The target is the cell division protein DedD from Streptomycetaceae, possibly a single domain of it.

Target sequence: MFEGKKDRPCWDCYFLELAKVAALRGDCIRKKVGAVLVRPDHRAVITGYNGSEPGGPSCLEGECERCLSDVPAGTGYEGCVEYHAEHNALMWARPEDRIGATLFVTFEPCTDCRKLIRGVGVSSVVWLNHGSLIRRWSI

Starting binder, a minibinder of 88 residues: HESKKEKKKKKKEKKEIKKEMREMQRVFDDVKRSKRRQFMQEYKELKKKGKDKYAEKAYKQYKEAMSKLKQMRKNNAKIYKKEIAALN

Modelled complex:
């Protein structure tokens, strides 16, 4: 965890703010979640948000019942054909960019996401509880 | 010796802040590139499937994200330059 300096944001705060910007792309009436995957040297940064993946069925492409419902989404589930922000960031990343990386996400990762994150070689996850409290999982 | 120590510490700190500034600017550029690539693919797929309403929503959200990134980049540069100048 980076300690904040006077006016300069700490790295955790900085990347979490970038994750919030990634969340703006959320196309569902549900919670918008954003993620940023960052290499240890900060040389490659990959963003993700909850929703679509390239080439697959997704809510953003209108290929699940939840995305096809444009009035109250009472039957939509984020896990039906939709991927979490963590999943999307990791799928956009090259394998070499995931090893030792830190994943910043605007919401606590679920159990399935935690298994994936560990399995691809990510070394830590940072997230926001209640939109403001920074939490960290060091793997 | 204390004067030398202090000067060396300031030089090291300034170098680290400059390095951090370059890293953050590079990160902004990477995030912009990543968001643009993702948006272009999503927009193309939505238009191909006749989902014009959703495509226009995606475009609006993309523009909002780019505007926020531009402002963040600008504000970040100001903060770093101020901190570097304080060490002169």
């Amino acid at each position: 965890m980076f300690e904040g300096k006077k006016d300069r944001p700490c790295w955790d705060c900085y990347f979490l703010e970038l994750a919030k910007v990634a969340a703006l792309r959320g196309d569902c009436i549900r919670k918008k979640v954003g993620a940023v995957l960052v290499r240890p040297d900060h040389r490659a940064v990959i963003t993700g948000y909850n929703g679509s993946e390239p080439g697959g069925p997704s809510c953003l492409e209108g290929e699940c019942e939840r995305c096809l419902s444009d009035v109250p989404a009472g039957t939509g589930y984020e896990g039906c054909v939709e991927y979490h922000a963590e999943h999307n960031a990791l799928m956009w990343a090259r394998p070499e960019d995931r090893i030792g990386a830190t994943l910043f996400v605007t919401f606590e990762p679920c159990t399935d996401c935690r298994k994936l994150i560990r399995g691809v070689g990510v070394s830590s996850v940072v997230w926001l509880n209640h939109g403001s409290l920074i939490r960290r999982w060091s793997i | 010796h204390e004067s030398k120590k202090e000067k060396k510490k300031k030089k090291k700190e300034k170098k680290e802040i400059k390095k951090e500034m370059r890293e953050m600017q590079r990160v902004f550029d990477d995030v912009k590139r990543s968001k643009r690539r993702q948006f272009m693919q999503e927009y193309k797929e939505l238009k191909k499937k006749g989902k014009d309403k959703y495509a226009e929503k995606a475009y609006k959200q993309y523009k909002e994200a780019m505007s926020k990134l531009k402002q963040m980049r600008k504000n970040n540069a100001k903060i770093y330059k101020k901190e570097i100048a304080a060490l002169n």

Every structure and ranking described here is a computed prediction, and only experiments could confirm any effect on binding.

The first step combines two mutations, Q38->M on the binder's helix 1 and E83->D on its helix 2. The double variant ranks level with the reference, which stays as it was. Q38 hydrogen-bonds to the target's T47, both side chain and backbone, and lies against W92; M38 keeps only the W92 contact. D83 holds the salt bridge to the target's R8 but loses a hydrogen bond to that residue's backbone. The retained charge pair and aromatic contact may offset the lost hydrogen bonds.

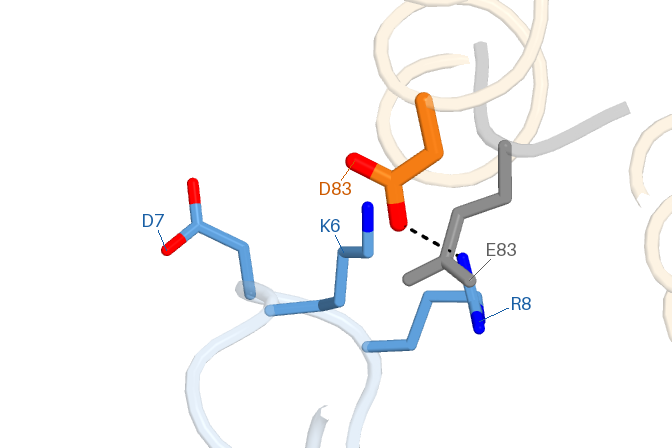
E83->D beside the target's K6, D7 and R8, with the old side chain in gray, the new one in orange and the target's residues in blue. In every panel, a dashed line is a polar contact in that particular model; only those that persist from model to model count as bonds in the text.

Step two changes two helix 1 residues, D30->Y and E42->Q. This variant ranks far lower, and the reference is kept. In the reference, D30 only grazes the target's R43, A44 and V45, whereas E42 forms a salt bridge with R25 and a hydrogen bond with Y49. The variant has no dependable predicted pose, so its new contacts cannot be read. Glutamine is neutral and cannot keep the salt bridge, which may contribute, but the two mutations are not separated.

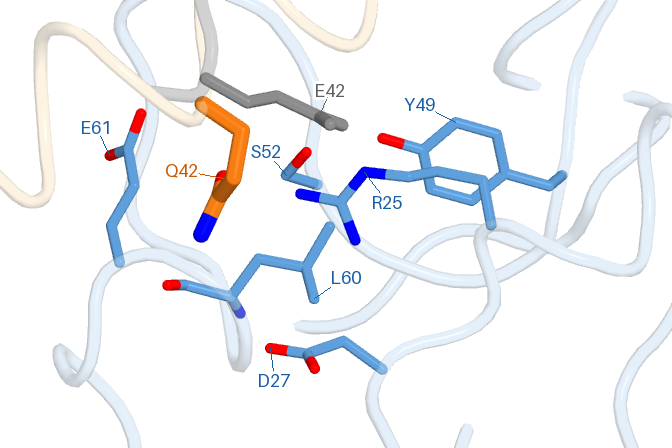
E42->Q, laid onto the earlier design's pose, near the target's R25, D27, Y49, S52, L60 and E61.

Next comes a single mutation on helix 1, E23->L. It ranks about even with the reference and is not carried forward. Both side chains rest on the target's W11. Around them, the backbone hydrogen bond from M24 to Y14 disappears, as does V27's contact with Y14, while N76 on helix 2 gains a hydrogen bond to Y14. Leucine's nonpolar surface suits W11, but that contact already existed, which may be why little changes.

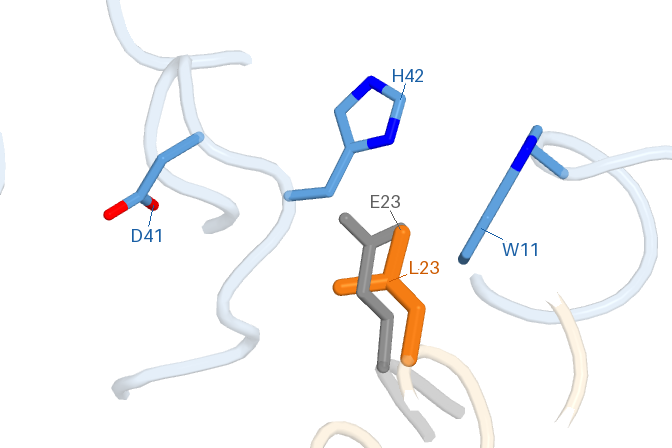
E23->L near the target's W11, D41 and H42.

Step four replaces a charged residue near the start of the interface helix: E20->I. The variant ranks lower, so E20 stays. In the reference, E20 makes a salt bridge with R8, in a loop of the target. Isoleucine has no charge to offer that arginine, a likely reason for the drop. The variant's placement is too uncertain to say what I20 touches instead.

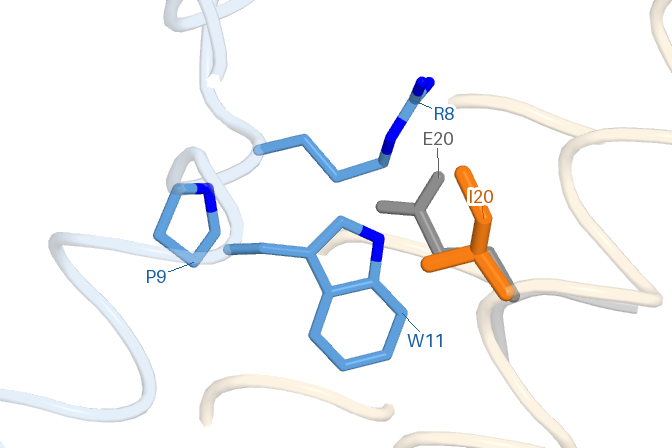
E20->I, laid onto the earlier design's pose, near the target's R8, P9 and W11.

Step five pairs V31->M on helix 1 with K49->R near that helix's end. The result is a tie, and the reference is unchanged. V31 sits against the target's L18 and V45; M31 keeps L18, gives up V45 and reaches V21, A22 and T47. R49 gains a contact with G55, where K49 had no lasting one. Nearby, K51 picks up salt bridges to E61 and E63, but S34 loses its hydrogen bond to the backbone of T47. These gains and losses may roughly cancel.

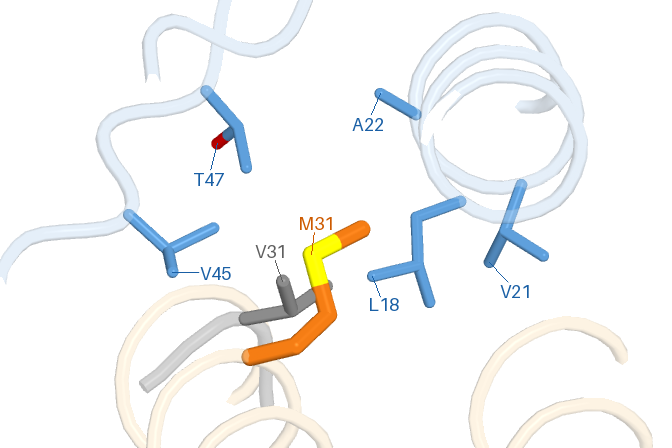
V31->M near the target's L18, V21, A22, V45 and T47.

Position 20 returns in step six, this time as E20->K. The variant ranks lower, and the reference keeps its glutamate. The mutation replaces the negative partner of the target's R8 with a positive side chain. Like charges repel, so losing the salt bridge and gaining a possible clash of charge plausibly explains the result. No reliable pose shows where K20 goes.

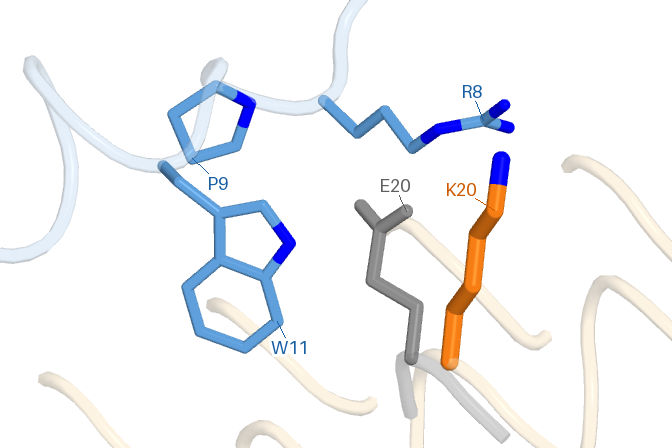
E20->K near the target's R8, P9 and W11.

Step seven tries an aromatic residue at the same place, E20->Y, together with K82->E on helix 2. It ranks far lower and is set aside. Y20 cannot supply the negative charge that E20 presents to R8. K82 merely brushes the target's D7 in the reference, and the mutation to glutamate puts a negative charge near another negative residue. Either change could hurt; the pair does not show how much each contributes, and the predicted pose is unreliable.

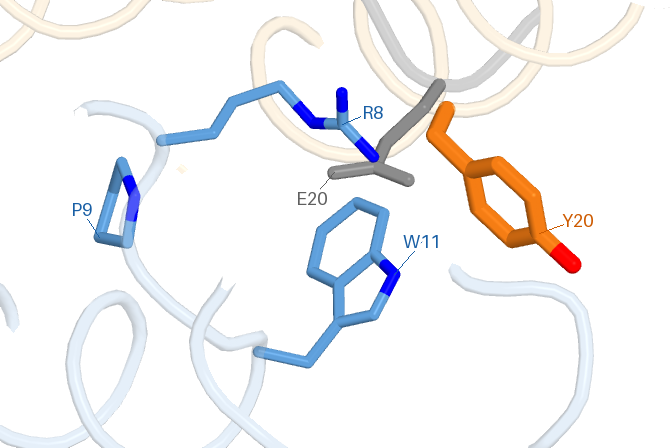
E20->Y, laid onto the earlier design's pose, near the target's R8, P9 and W11.

Step eight makes three mutations: M24->I on helix 1, K49->N near its end, and K51->S in the loop that follows. Together they rank about the same as the reference, which remains in place. I24 still covers the target's W11 and Y14, although the backbone hydrogen bond to Y14 is gone. N49 makes only a slight contact with G55, and position 51 has no lasting contact before or after. Keeping a nonpolar side chain over the two aromatics may be enough to hold the ranking.

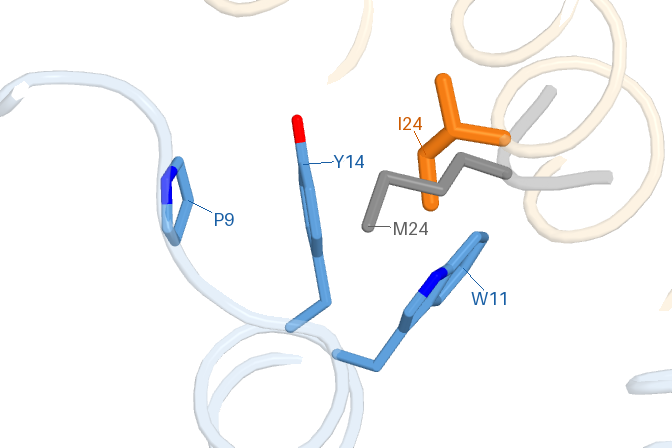
M24->I near the target's P9, W11 and Y14.

Step nine joins V27->I, in the middle of helix 1, with Q61->F on helix 2. This variant ranks higher and becomes the new reference, so both mutations are carried forward. V27 touches the target's Y14 and F15; the larger I27 also reaches W11, H42 and V45. F61 keeps its contact with R25 but loses the hydrogen bond that Q61 made there. The wider nonpolar contact at position 27 is a plausible source of the gain, though F61 may share in it.

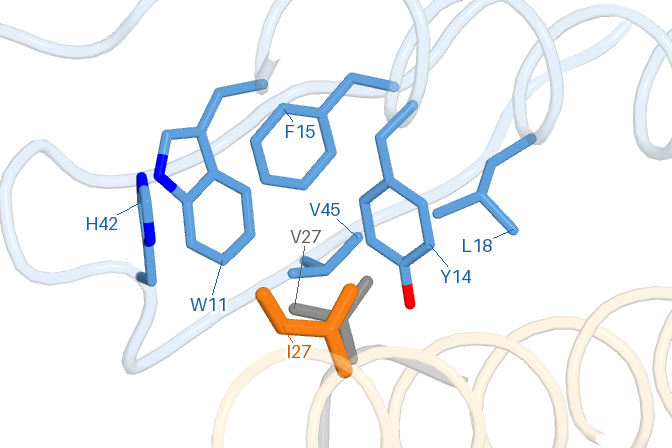
V27->I near the target's W11, Y14, F15, L18, H42 and V45.

Step ten is one mutation on helix 1, K35->L. It too ranks higher, and L35 joins the reference. K35 rests on the target's T47; L35 keeps that contact and adds A22. S34 and Q38 also come to lie against T47, while K51 loses its salt bridges to E61 and E63. Because this mutation stands alone, the gain belongs to it. A likely reason is that a nonpolar side chain suits the surface near A22 better than a charged one.

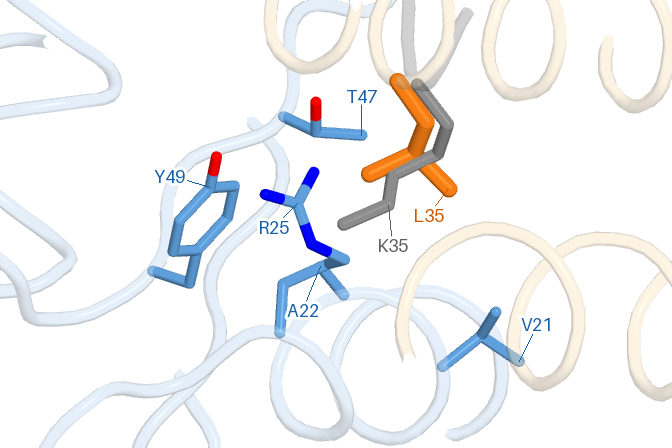
K35->L near the target's V21, A22, R25, T47 and Y49.

In step eleven, S34->A on helix 1 is combined with K68->Y on helix 2. The pair ranks lower, leaving the reference intact. S34 hydrogen-bonds to T47, side chain and backbone, and also touches it; A34 has no hydroxyl and instead meets I46. Y68 keeps the contacts K68 makes with V21 and L24. The lost hydrogen bonds are therefore a reasonable suspect, but Y68 has not been cleared.

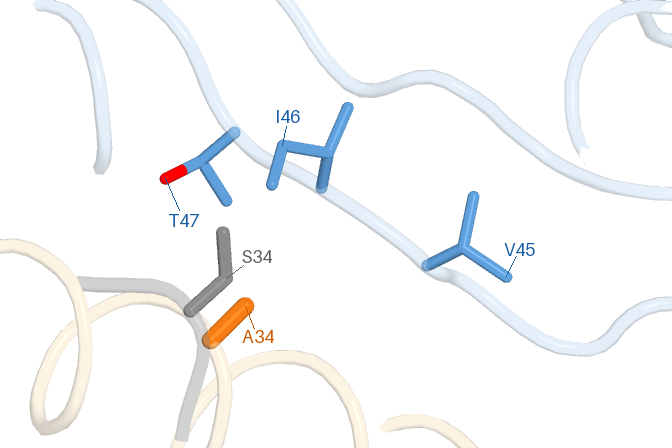
S34->A near the target's V45, I46 and T47.

Step twelve mutates I27->S on helix 1 and M72->R on helix 2. The variant ranks lower and is not adopted. S27 gains a hydrogen bond to the target's Y14 but touches only Y14 and F15, losing W11, H42 and V45. R72 forms a salt bridge with E17 while giving up L18. The small, polar serine probably fits this largely nonpolar patch less well, though R72 may also contribute.

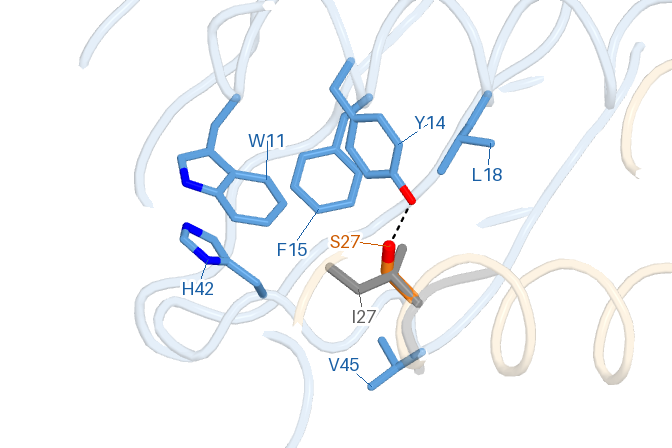
I27->S near the target's W11, Y14, F15, L18, H42 and V45.

Step thirteen isolates K68->R on helix 2. It ranks on a par with the reference, and K68 stays for now. Both side chains lie along the target's V21 and L24. Arginine preserves the positive charge and the same contacts, consistent with the small effect.

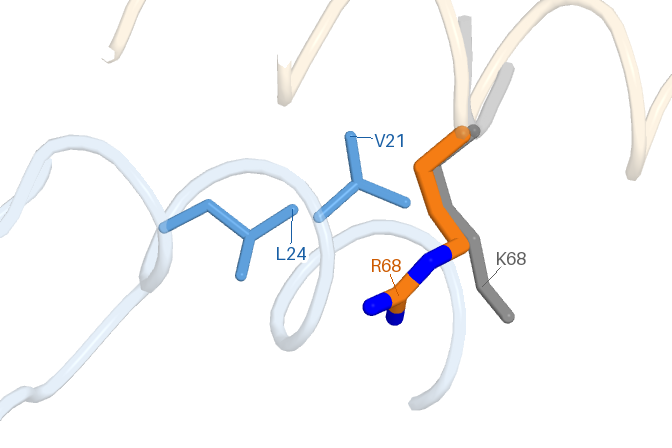
K68->R near the target's V21 and L24.

Step fourteen changes R26->Y on helix 1. There is no clear difference in rank, so R26 is retained. R26 sits near the target's R43, an unhelpful pairing of like charges. Y26 removes that pairing but finds no lasting contact of its own, which may explain why relief from repulsion brings no visible gain.

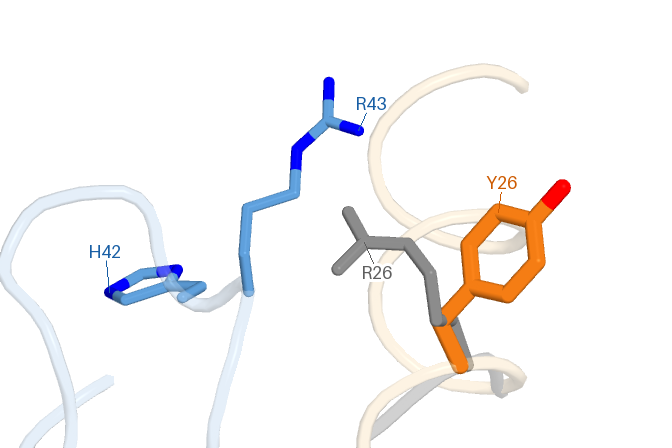
R26->Y near the target's H42 and R43.

Step fifteen applies F28->Y on helix 1 and F61->N on helix 2. The variant ranks roughly equal to the reference, which is kept. Y28 still covers the target's Y14 and L18. F61 contacts R25 and L60, whereas N61 only skims L24, R25 and G26. Retaining an aromatic ring at position 28 may help preserve the ranking, and the weaker contact at 61 carries no evident penalty in this pair.

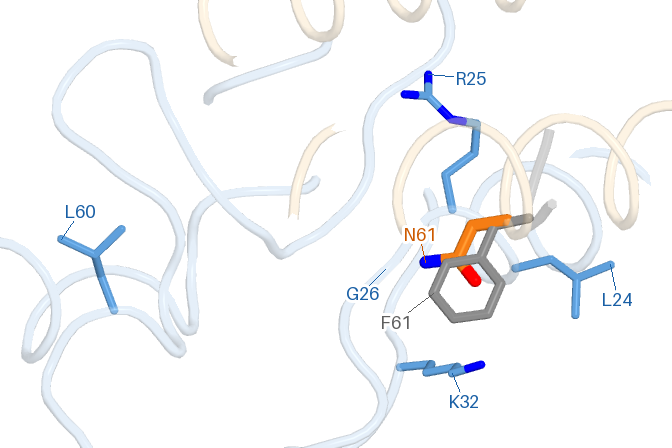
F61->N near the target's L24, R25, G26, K32 and L60.

Step sixteen brings together two helix 1 mutations, I27->L and Q38->R. The outcome is a far lower rank, and neither is carried forward. L27 loses the target's Y14 and V45 while keeping W11, F15 and H42. R38 still hydrogen-bonds to the backbone of T47 but loses the bond to its side chain. Leucine is as nonpolar as isoleucine, so shape may matter at 27; the added charge at 38 is an equally open explanation.

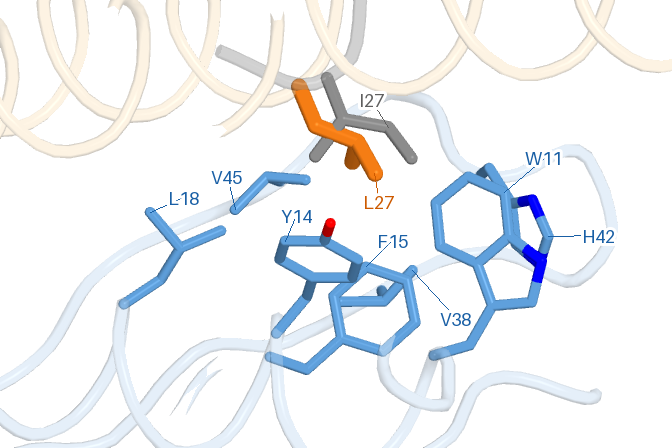
I27->L near the target's W11, Y14, F15, L18, V38, H42 and V45.

Step seventeen has three mutations: Q38->W and K49->R on helix 1, and L69->G on helix 2. It ranks lower, and the reference stands. W38 touches the target's Y49, N88 and W92 but loses both hydrogen bonds to T47. R49 gives up K49's hydrogen bond to the backbone of G55, and G69 leaves even less than L69's light contact with L18 and V21. The lost polar contacts may matter, but no single mutation can be blamed.

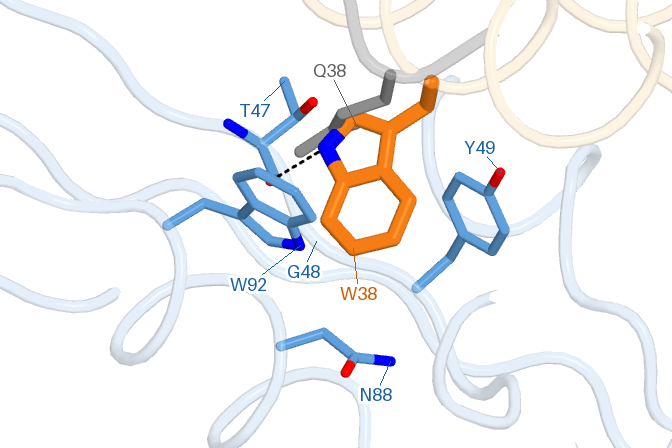
Q38->W near the target's T47, G48, Y49, N88 and W92.

Step eighteen combines M21->F and Q41->V on helix 1 with K68->R on helix 2. The variant ranks higher and becomes the reference, with all three mutations retained. V41 keeps Q41's contacts with P54 and W92, R68 keeps L24 but not V21, and position 21 has no lasting contact in either form. K68->R alone made no clear difference earlier, so the gain probably needs M21->F, Q41->V or the combination. The contacts do not explain it further.

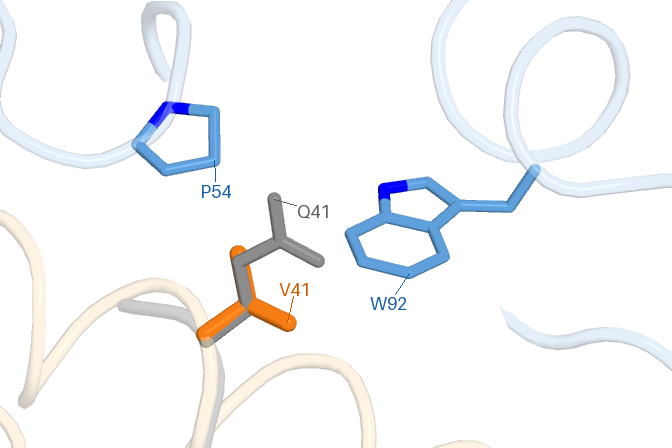
Q41->V near the target's P54 and W92.

The design from step eighteen is the best overall and is predicted to rank far higher than the starting binder. It carries M21->F, V27->I, K35->L, Q41->V, Q61->F and K68->R: HESKKEKKKKKKEKKEIKKEFREMQRIFDDVKRSLRRQFMVEYKELKKKGKDKYAEKAYKFYKEAMSRLKQMRKNNAKIYKKEIAALN

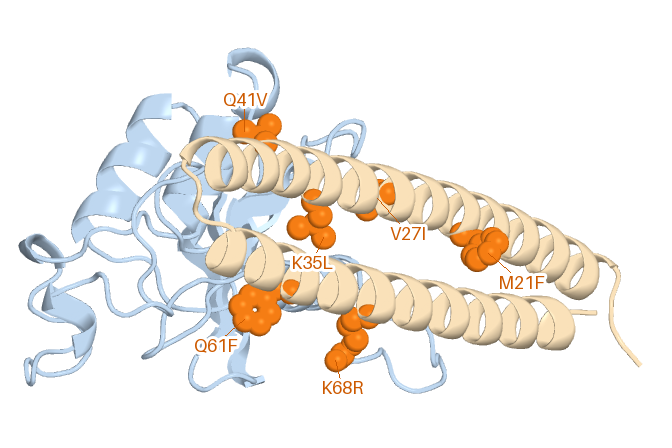
The whole final complex, with the target in pale blue, the binder in pale orange and the side chains that differ from the start as orange spheres.

For this target, the predictions favor a helix that sets nonpolar side chains against the target's W11, Y14, F15, L18 and A22, framed by well-placed charged and polar groups. Position 27 appears to want isoleucine: serine and leucine both appear in lower-ranking variants, though always with a second mutation. Position 35 gives the clearest gain, favoring leucine over lysine. At 24 and 28, nonpolar or aromatic side chains maintain the contacts with Y14.

Position 20 calls for glutamate opposite R8; isoleucine and lysine each rank lower alone, and tyrosine does so in a pair. Keeping E42 opposite R25 and S34 beside T47 is prudent, although their replacements were tested only in company. Q38 is less settled: methionine is tolerated in one pair, while arginine and tryptophan appear in lower-ranking combinations.

Positions 23, 26 and 68 are more forgiving, each accepting at least one single replacement without a clear change. What to avoid is removing the negative charge facing R8, or placing a small polar residue in the nonpolar patch around position 27. A new contact alone is no assurance of a better rank.